Scientist: The target is a DUF7673 domain-containing protein from Marinobacter, possibly just one domain of it: MAARLAAQRMFIETELPVIRQRGQAALFRLLPVALSDTGQSSVVARFLLGLYNGKRFPMDMTELRRLDRALLVDCLAVLEMDHQPEMEIHLYVENGGTLFEELADRFQ

The starting binder is a nanobody, numbered sequentially rather than by an antibody scheme: DVQLVESGGGLVQAGGSLRVSCAASGRTYPIQALGWFRQAPGKEREFVAAITTVFKNTYYADSVKGRFTISRDSAKNTVYLQMNSLKPEDTAVYYCAAIGLKPDVDFSDEGEYDYWGQGTQVTVSS

Predicted structure:
């Protein structure tokens, strides 16, 4: 039995729940920004749409340079959560499919 | 905006049961939780129960634990409060409320709730 298996159990039991809690909180901070009309709203929207459907919404990662640091940190937290997701990104919010398709309509 | 409409209030004898409902309608805005508050005459509004929309976690005020059950029918976009073993001190206007997108919510804090219904009267006679 390798130390790698013990480390994996520790990660799942202790770190992953925190990653998921922080990611959901970050998602709940990012969604209002994406729905608003500020200069950073389009970058946040394209980031979230990229997680929703990467084939329809490929993301130019250099756009993240335009975000204030707090928004960037939130994007990274969502991305870390989405690395081992419990569900698709839009399903963390009730009516999320409708919400994300509204974002898509704004940024097509 | 979300519109919340309560129904099912009425007069019931102490020890009896009653179910109140809250229908949510209007534009689709992200709602993370729905809850019930109540206000008796001359008293401040107080938390009763809440349920989260995605994971269905429930929260109850101590005064109603074991007697009241909150539940939700996502298909009908309706939240219910089943009230059993009713007491005269449960007499109040019951308000439905909802929380939109925000992190780190205290579900028992009325200041967290963004949308409110008009209320439904529940009267428990002795």
């Amino acid at each position: 039995m390798a130390a790698r298996l013990a480390a994996q159990r520790m990660f799942i039991e202790t770190e992953l729940p925190v990653i998921r809690q922080r990611g959901q909180a970050a998602l709940f901070r990012l969604l209002p920004v994406a729905l608003s009309d500020t200069g950073q709203s389009s970058v946040v929207a394209r980031f979230l749409l990229g997680l929703y459907n990467g084939k329809r919404f490929p993301m130019d990662m250099t756009e993240l340079r335009r975000l204030d640091r707090a928004l960037l940190v939130d994007c990274l937290a969502v991305l870390e959560m989405d690395h081992q997701p419990e569900m698709e990104i839009h399903l963390y919010v009730e009516n999320g499919g409708t919400l994300f398709e509204e974002l898509a309509d704004r940024f097509q | 905006d979300v519109q919340l409409v309560e129904s099912g209030g009425g007069l019931v004898q102490a020890g009896g049961s009653l179910r109140v409902s809250c229908a949510a309608s209007g534009r689709t805005y992200p709602i993370q939780a729905l809850g019930w508050f109540r206000q008796a005459p001359g008293k401040e509004r107080e938390f009763v129960a809440a349920i989260t929309t995605v994971f269905k976690n429930t929260y109850y005020a101590d005064s109603v634990k074991g007697r009241f059950t909150i539940s939700r029918d996502s298909a009908k976009n309706t939240v219910y409060l089943q009230m059993n073993s009713l007491k005269p001190e449960d007499t109040a206007v019951y308000y439905c409320a909802a929380i939109g997108l925000k992190p780190d919510v205290d579900f028992s804090d009325e200041g967290e709730y963004d949308y409110w219904g008009q209320g439904t009267q529940v009267t428990v006679s002795s």

How does it sit?

Colleague: All three binding loops take part. In CDR1, Pro30 rests on target Val93 and Leu99, and Gln32 on target Phe28. In CDR2, Thr53 lies against target Glu94, Val54 against target Met87 and Val93, and Phe55 against that same methionine. Framework Arg72 forms a salt bridge with target Glu94. CDR3 meets a target helix, placing Leu101 on its Phe28, Leu31 and Pro32, and Pro103 on its Ala25 and Arg29. Every structure and outcome here is computed from modelled interfaces, not measured.

Scientist: Is L101V predicted to improve on the starting design, our incumbent?

Colleague: No, it is a step backward. Valine keeps the contact with target Phe28 but loses Leu31 and Pro32. It is just as nonpolar as leucine but one carbon shorter, so it probably cannot reach across this patch.

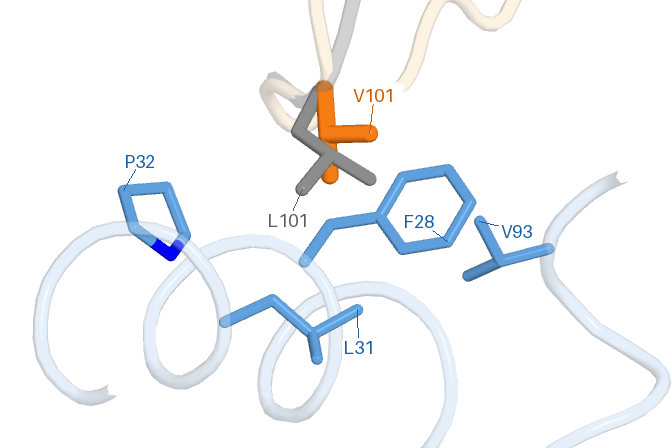
L101V beside target Phe28, Leu31 and Pro32, with the old side chain gray, the new one orange and target residues blue. Throughout, dashed lines are the polar contacts of just the one model drawn; some don't hold up in repeat predictions, and the text doesn't count them.

Scientist: Does predicted binding drop with T28P+Q32K?

Colleague: Yes, sharply. In CDR1, Thr28 originally grazes target Asn95 and Gln32 lies on target Phe28, but the mutant cannot be placed reliably. Proline restricts the backbone and lysine brings a charge toward an aromatic ring; either could be responsible.

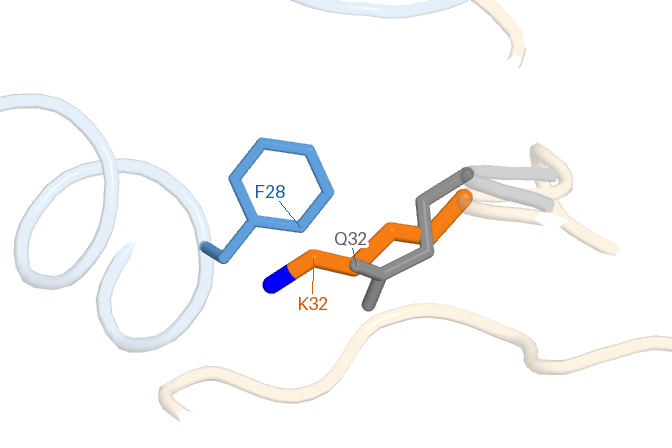
Q32K beside target Phe28.

Scientist: Rate K102G+P103A in CDR3: helps, hurts or neutral?

Colleague: It hurts predicted binding. The binder gives up Lys102, which only brushes target Phe28, and Pro103, which sits on target Ala25 and Arg29. The resulting pose is uncertain. Both changes could loosen the loop, but their effects cannot be separated.

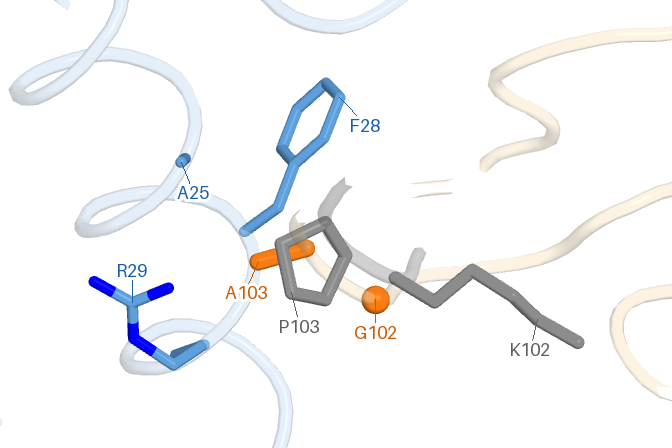
K102G+P103A near target Ala25, Phe28 and Arg29.

Scientist: Is L101A expected to beat the incumbent?

Colleague: No, it falls far behind, with no dependable pose. Alanine's lone methyl group presumably leaves empty most of the space that leucine fills against target Phe28, Leu31 and Pro32. The deeper cut costs more than valine does.

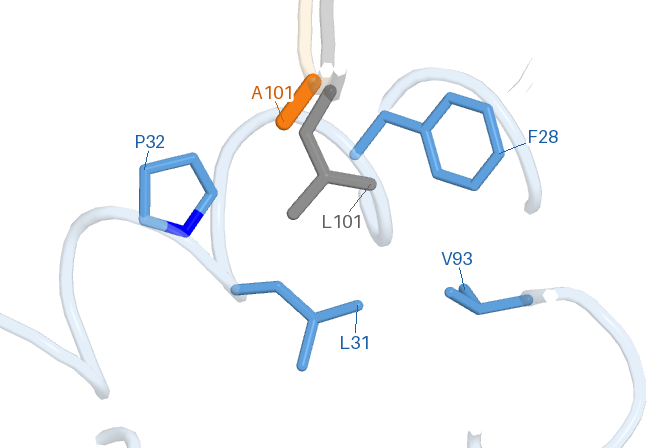
L101A laid onto the earlier design's pose, near target Phe28, Leu31 and Pro32.

Scientist: Does V54M+F55T in CDR2 lower predicted binding?

Colleague: Yes, greatly. Binder Val54 and Phe55 together cover target Met87, with the valine also on target Val93. The mutant swaps a compact side chain for a long flexible one, and a ring for a small polar group. That may spoil the fit, though its placement is too uncertain to show how.

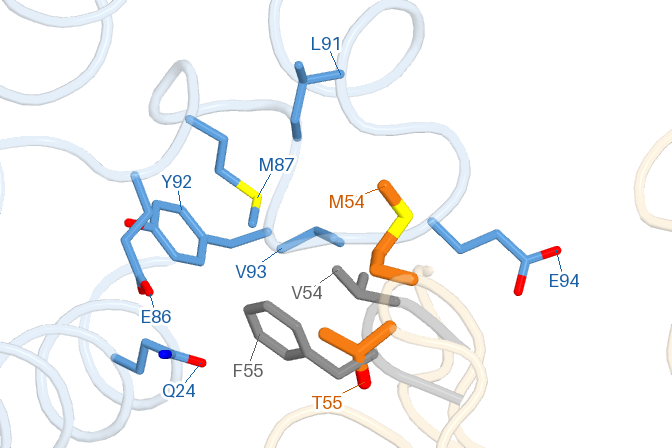
V54M+F55T near target Met87, Tyr92 and Val93.

Scientist: How would you rate V54P+F55Y?

Colleague: It hurts badly in the prediction, and no trustworthy pose replaces the packing on target Met87 and Val93. Tyrosine preserves the ring but adds a hydroxyl, while proline may bend CDR2 out of shape. Neither can be blamed alone.

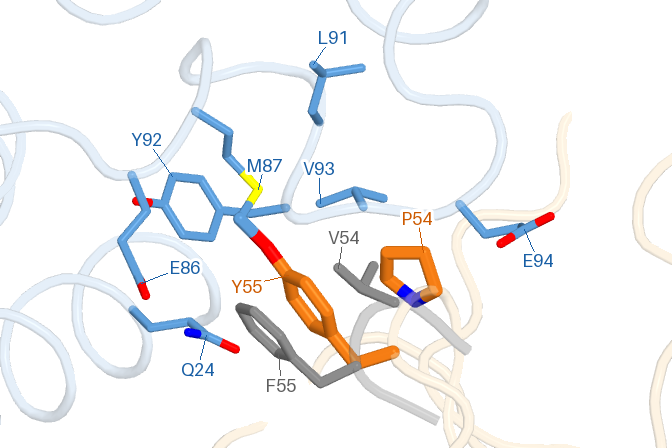
V54P+F55Y near target Met87, Tyr92 and Val93.

Scientist: Is T28I+L101F a predicted improvement?

Colleague: No, it ranks lower, and its position is unclear. Isoleucine removes a hydroxyl near target Asn95. Phenylalanine puts a rigid ring where leucine fits against target Phe28, Leu31 and Pro32. Lost polarity or extra bulk could each explain it.

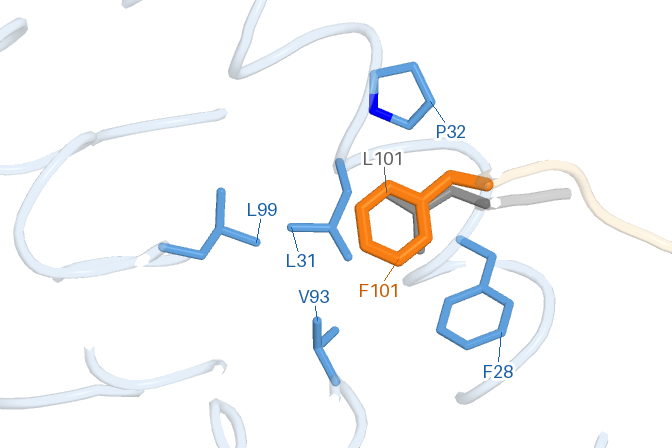
L101F near target Phe28, Leu31 and Pro32.

Scientist: Does modelled binding fall with L101Y+P103L?

Colleague: Yes, steeply. This enlarges both CDR3 residues that press on the target helix from Ala25 to Pro32, and removes proline's backbone restraint. Crowding or a reshaped loop is plausible, but there is no reliable pose to inspect.

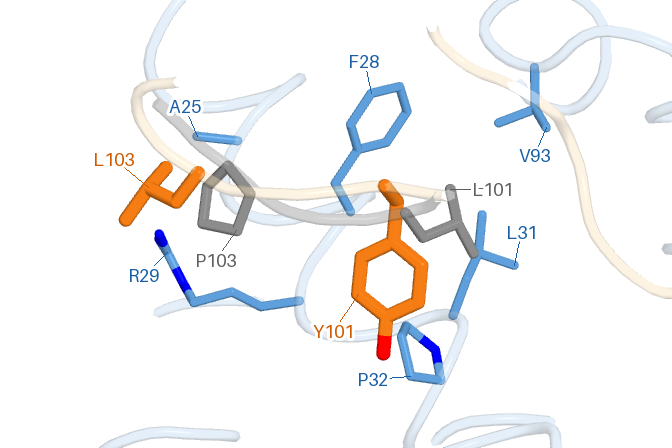
L101Y+P103L laid onto the earlier design's pose, near target Ala25, Phe28, Arg29 and Leu31.

Scientist: Does F55W help, hurt or make no difference?

Colleague: It helps predicted binding. Tryptophan keeps phenylalanine's contact with target Met87 and extends to target Tyr92. Its broader ring system probably buries more of this methionine and aromatic surface. The mutant becomes the incumbent.

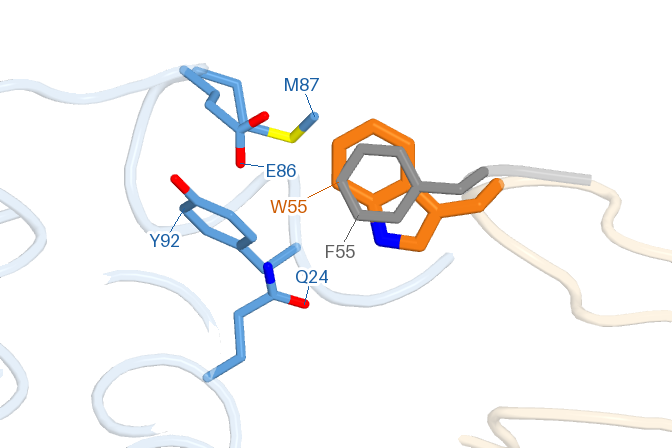
F55W beside target Met87 and Tyr92.

Scientist: Is P30V+I31V, in CDR1, predicted to improve on that?

Colleague: Yes, and both mutations are carried forward, although neither new residue does much directly. Val30 gives up proline's packing on target Val93 and Leu99 and only skims target Leu35. Val31 loses isoleucine's faint touch on target Glu94. The gains are nearby: binder Arg27 forms a salt bridge with target Glu102, and binder Tyr29 settles on target Asn95 and Thr98. The loop seems to rearrange, but neither mutation can take sole credit.

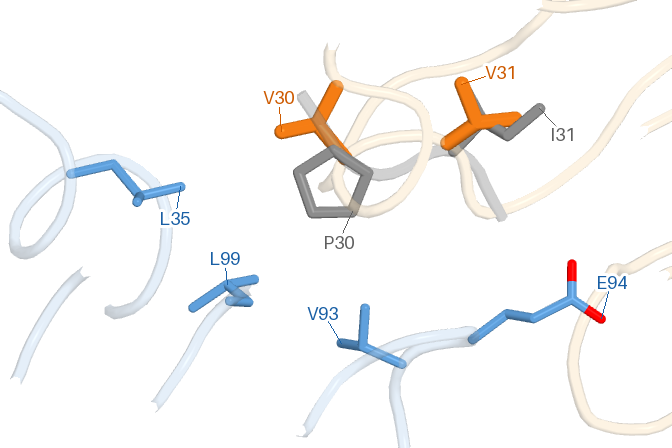
P30V+I31V near target Leu35, Val93, Glu94 and Leu99.

Scientist: Does predicted binding drop with D106I?

Colleague: No, it holds about steady. Neither aspartate nor isoleucine makes a lasting target contact from this CDR3 position, which probably explains why such a large chemical change matters so little. The incumbent keeps Asp106.

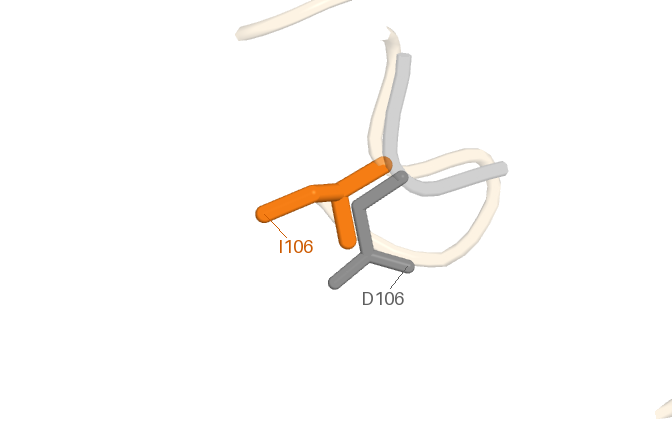
D106I, with no target residue close enough to be drawn.

Scientist: What is your rating for V54A?

Colleague: It hurts heavily in the prediction. In the incumbent, Val54 nestles against target Tyr92, Val93 and Glu94, whereas alanine only grazes Leu91, Tyr92 and Val93. Binder Leu101 picks up target Val93, but the bridge from binder Arg27 to target Glu102 disappears. Valine's branches appear to help seat the wider interface.

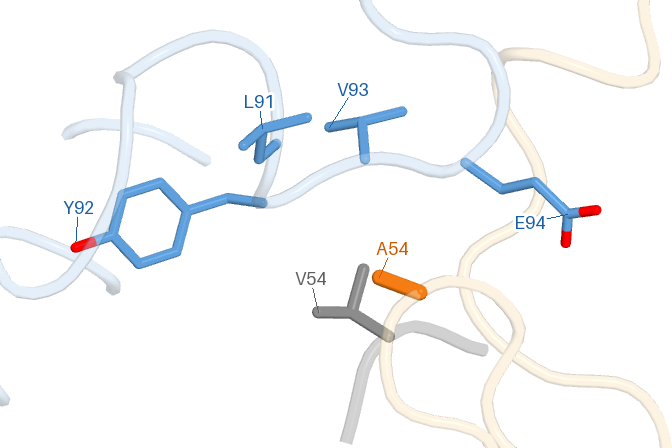
V54A beside target Leu91, Tyr92, Val93 and Glu94.

Scientist: Is L101Y alone expected to outdo the incumbent?

Colleague: No, it is a setback. Tyrosine retains target Phe28 and Leu31 but trades Pro32 for Val93. Meanwhile binder Tyr29 gains target Glu102 and loses target Leu35 and Asn95. The larger ring may shift how the binder sits, disturbing CDR1.

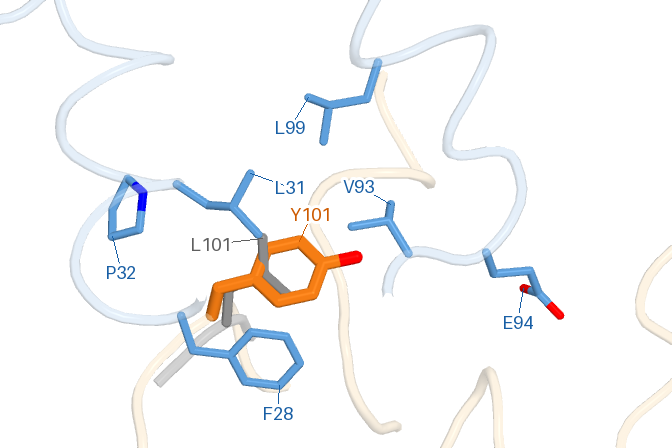
L101Y near target Phe28, Leu31, Pro32 and Val93.

Scientist: Does L101V reduce predicted binding when made in the present incumbent?

Colleague: Yes, and by a wide margin. Leucine's packing on target Phe28, Leu31 and Pro32 gives way to an unresolved pose. The changes in the other loops apparently do not compensate for a shorter side chain here.

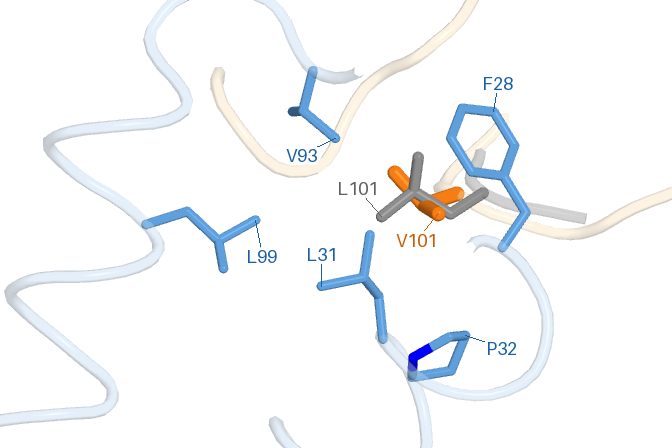
L101V near target Phe28, Leu31, Pro32 and Val93.

Scientist: Rate V30L: helpful, harmful or neutral?

Colleague: Helpful in the prediction, making it the new incumbent. Like valine, leucine only brushes target Leu35. Binder Thr28 gains a hydrogen bond to target Asn95, while binder Tyr29 leaves target Leu35 and binder Val54 leaves target Glu94. The benefit may come from a small adjustment of CDR1, though this exchange of contacts doesn't fully explain it.

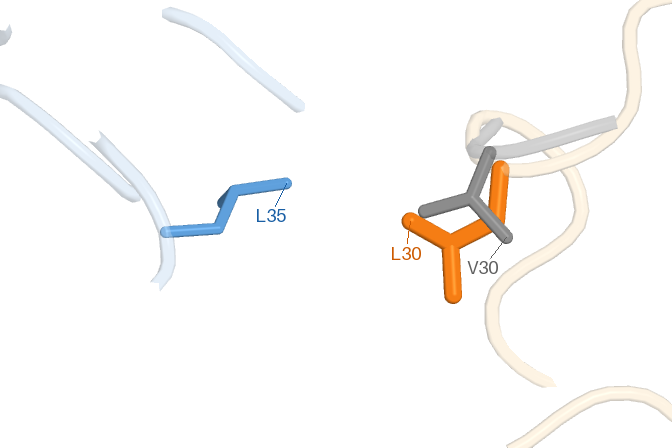
V30L beside target Leu35.

Scientist: Is Y29G a predicted step forward?

Colleague: No, a step back. Binder Tyr29 lies across target Asn95, Thr98, Leu99 and Glu102, and hydrogen-bonds to that glutamate. Glycine, with no side chain, makes just glancing contact with target Val93, Glu94 and Leu99. Binder Leu30 now packs on target Leu35 and binder Leu101 on target Val93, apparently too little to replace the ring.

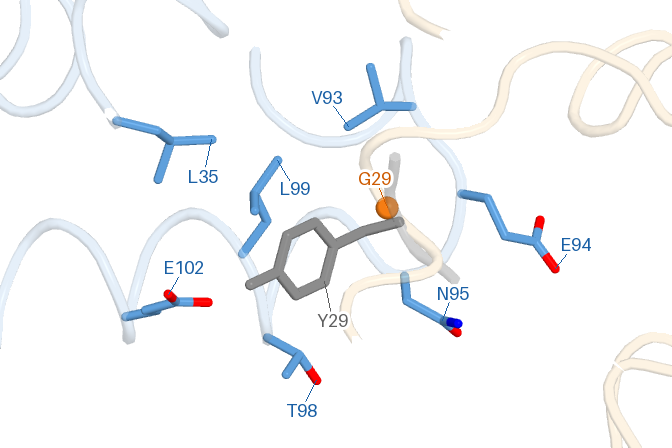
Y29G near target Asn95, Thr98, Leu99 and Glu102.

Scientist: Does computed binding decline with T53V?

Colleague: Yes, it declines. Both residues lie against target Glu94, so the contacts don't explain it. Valine has nearly threonine's shape with a methyl in place of the hydroxyl, and perhaps the polar group is a better neighbour for a charged glutamate.

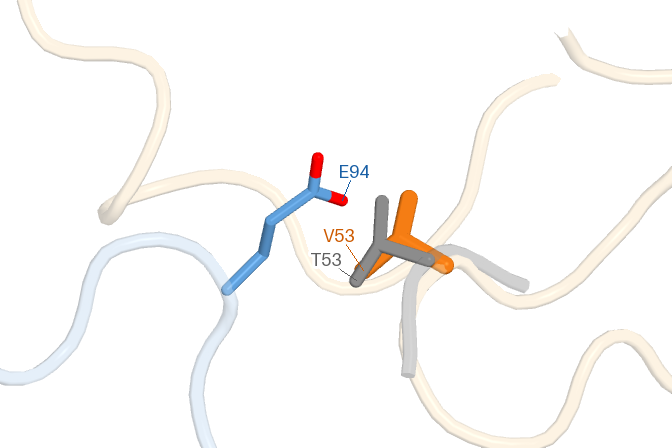
T53V beside target Glu94.

Scientist: Does Y29D help, hurt or leave things level?

Colleague: It hurts predicted binding severely. Tyrosine's packing and hydrogen bond go, and aspartate puts a negative charge close to target Glu102, where repulsion is likely. Binder Thr28 also loses its hydrogen bond to target Asn95. A new contact between binder Leu30 and target Leu99 doesn't rescue it.

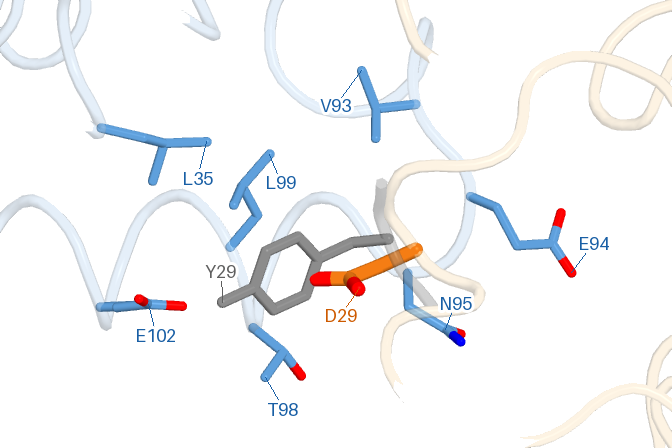
Y29D near target Asn95, Leu99 and Glu102.

Scientist: Is Y29L predicted to improve on the incumbent?

Colleague: No, it is much worse, and its pose is doubtful. Leucine offers nonpolar bulk but neither tyrosine's flat ring nor its hydrogen bond to target Glu102. Since even glycine fares less badly, an awkward shape may add to the cost of those losses.

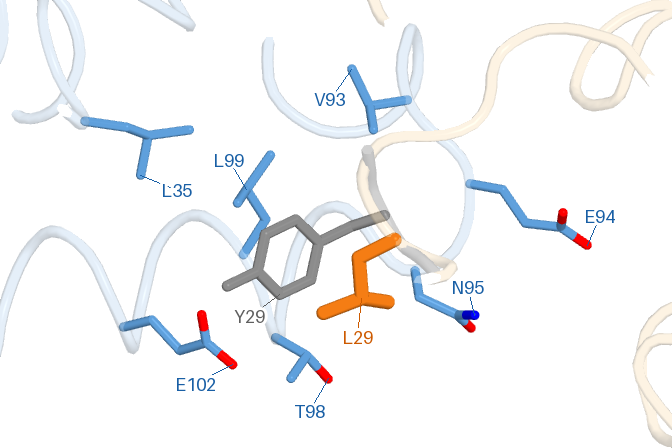
Y29L near target Asn95, Thr98, Leu99 and Glu102.

Scientist: Which design comes out best overall?

Colleague: The one carrying P30L+I31V+F55W, with position 30 reaching leucine by way of valine: DVQLVESGGGLVQAGGSLRVSCAASGRTYLVQALGWFRQAPGKEREFVAAITTVWKNTYYADSVKGRFTISRDSAKNTVYLQMNSLKPEDTAVYYCAAIGLKPDVDFSDEGEYDYWGQGTQVTVSS

It is predicted to bind far better than the starting design, with a confidently modelled interface in which binder Trp55 also hydrogen-bonds to target Gln24.

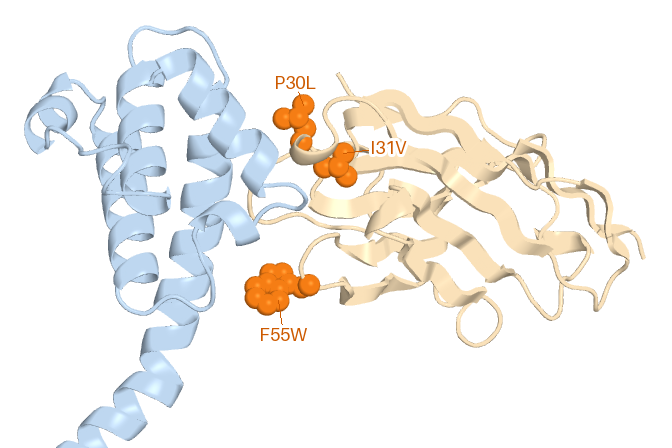
The whole final complex, with the target pale blue, the binder pale orange and side chains that differ from the start as orange spheres.

Scientist: So what does this target want from a binder?

Colleague: The predictions favor closely fitted nonpolar side chains, supported by polar contacts. In CDR3, that means leucine at 101 against target Phe28 and Leu31, with Pro103 on target Ala25 and Arg29. In CDR2, they favor a compact valine at 54 on target Tyr92 and Val93, a broad tryptophan at 55 over target Met87 and Tyr92, and polar threonine at 53 beside target Glu94, which also pairs with framework Arg72.

In CDR1, they favor tyrosine at 29, supplying both a ring for packing and a hydrogen bond to target Glu102. Binder Arg27 pairs with the same glutamate, Thr28 bonds to target Asn95, and Gln32 rests on target Phe28, though none of those is tested alone. Leu30 with Val31 seems to work indirectly, by positioning the loop.

The predictions argue against shrinking binder residues 54 or 101, putting an aromatic ring at 101, removing the hydroxyl at 53, or replacing Tyr29, particularly with leucine or with an acid that would face target Glu102.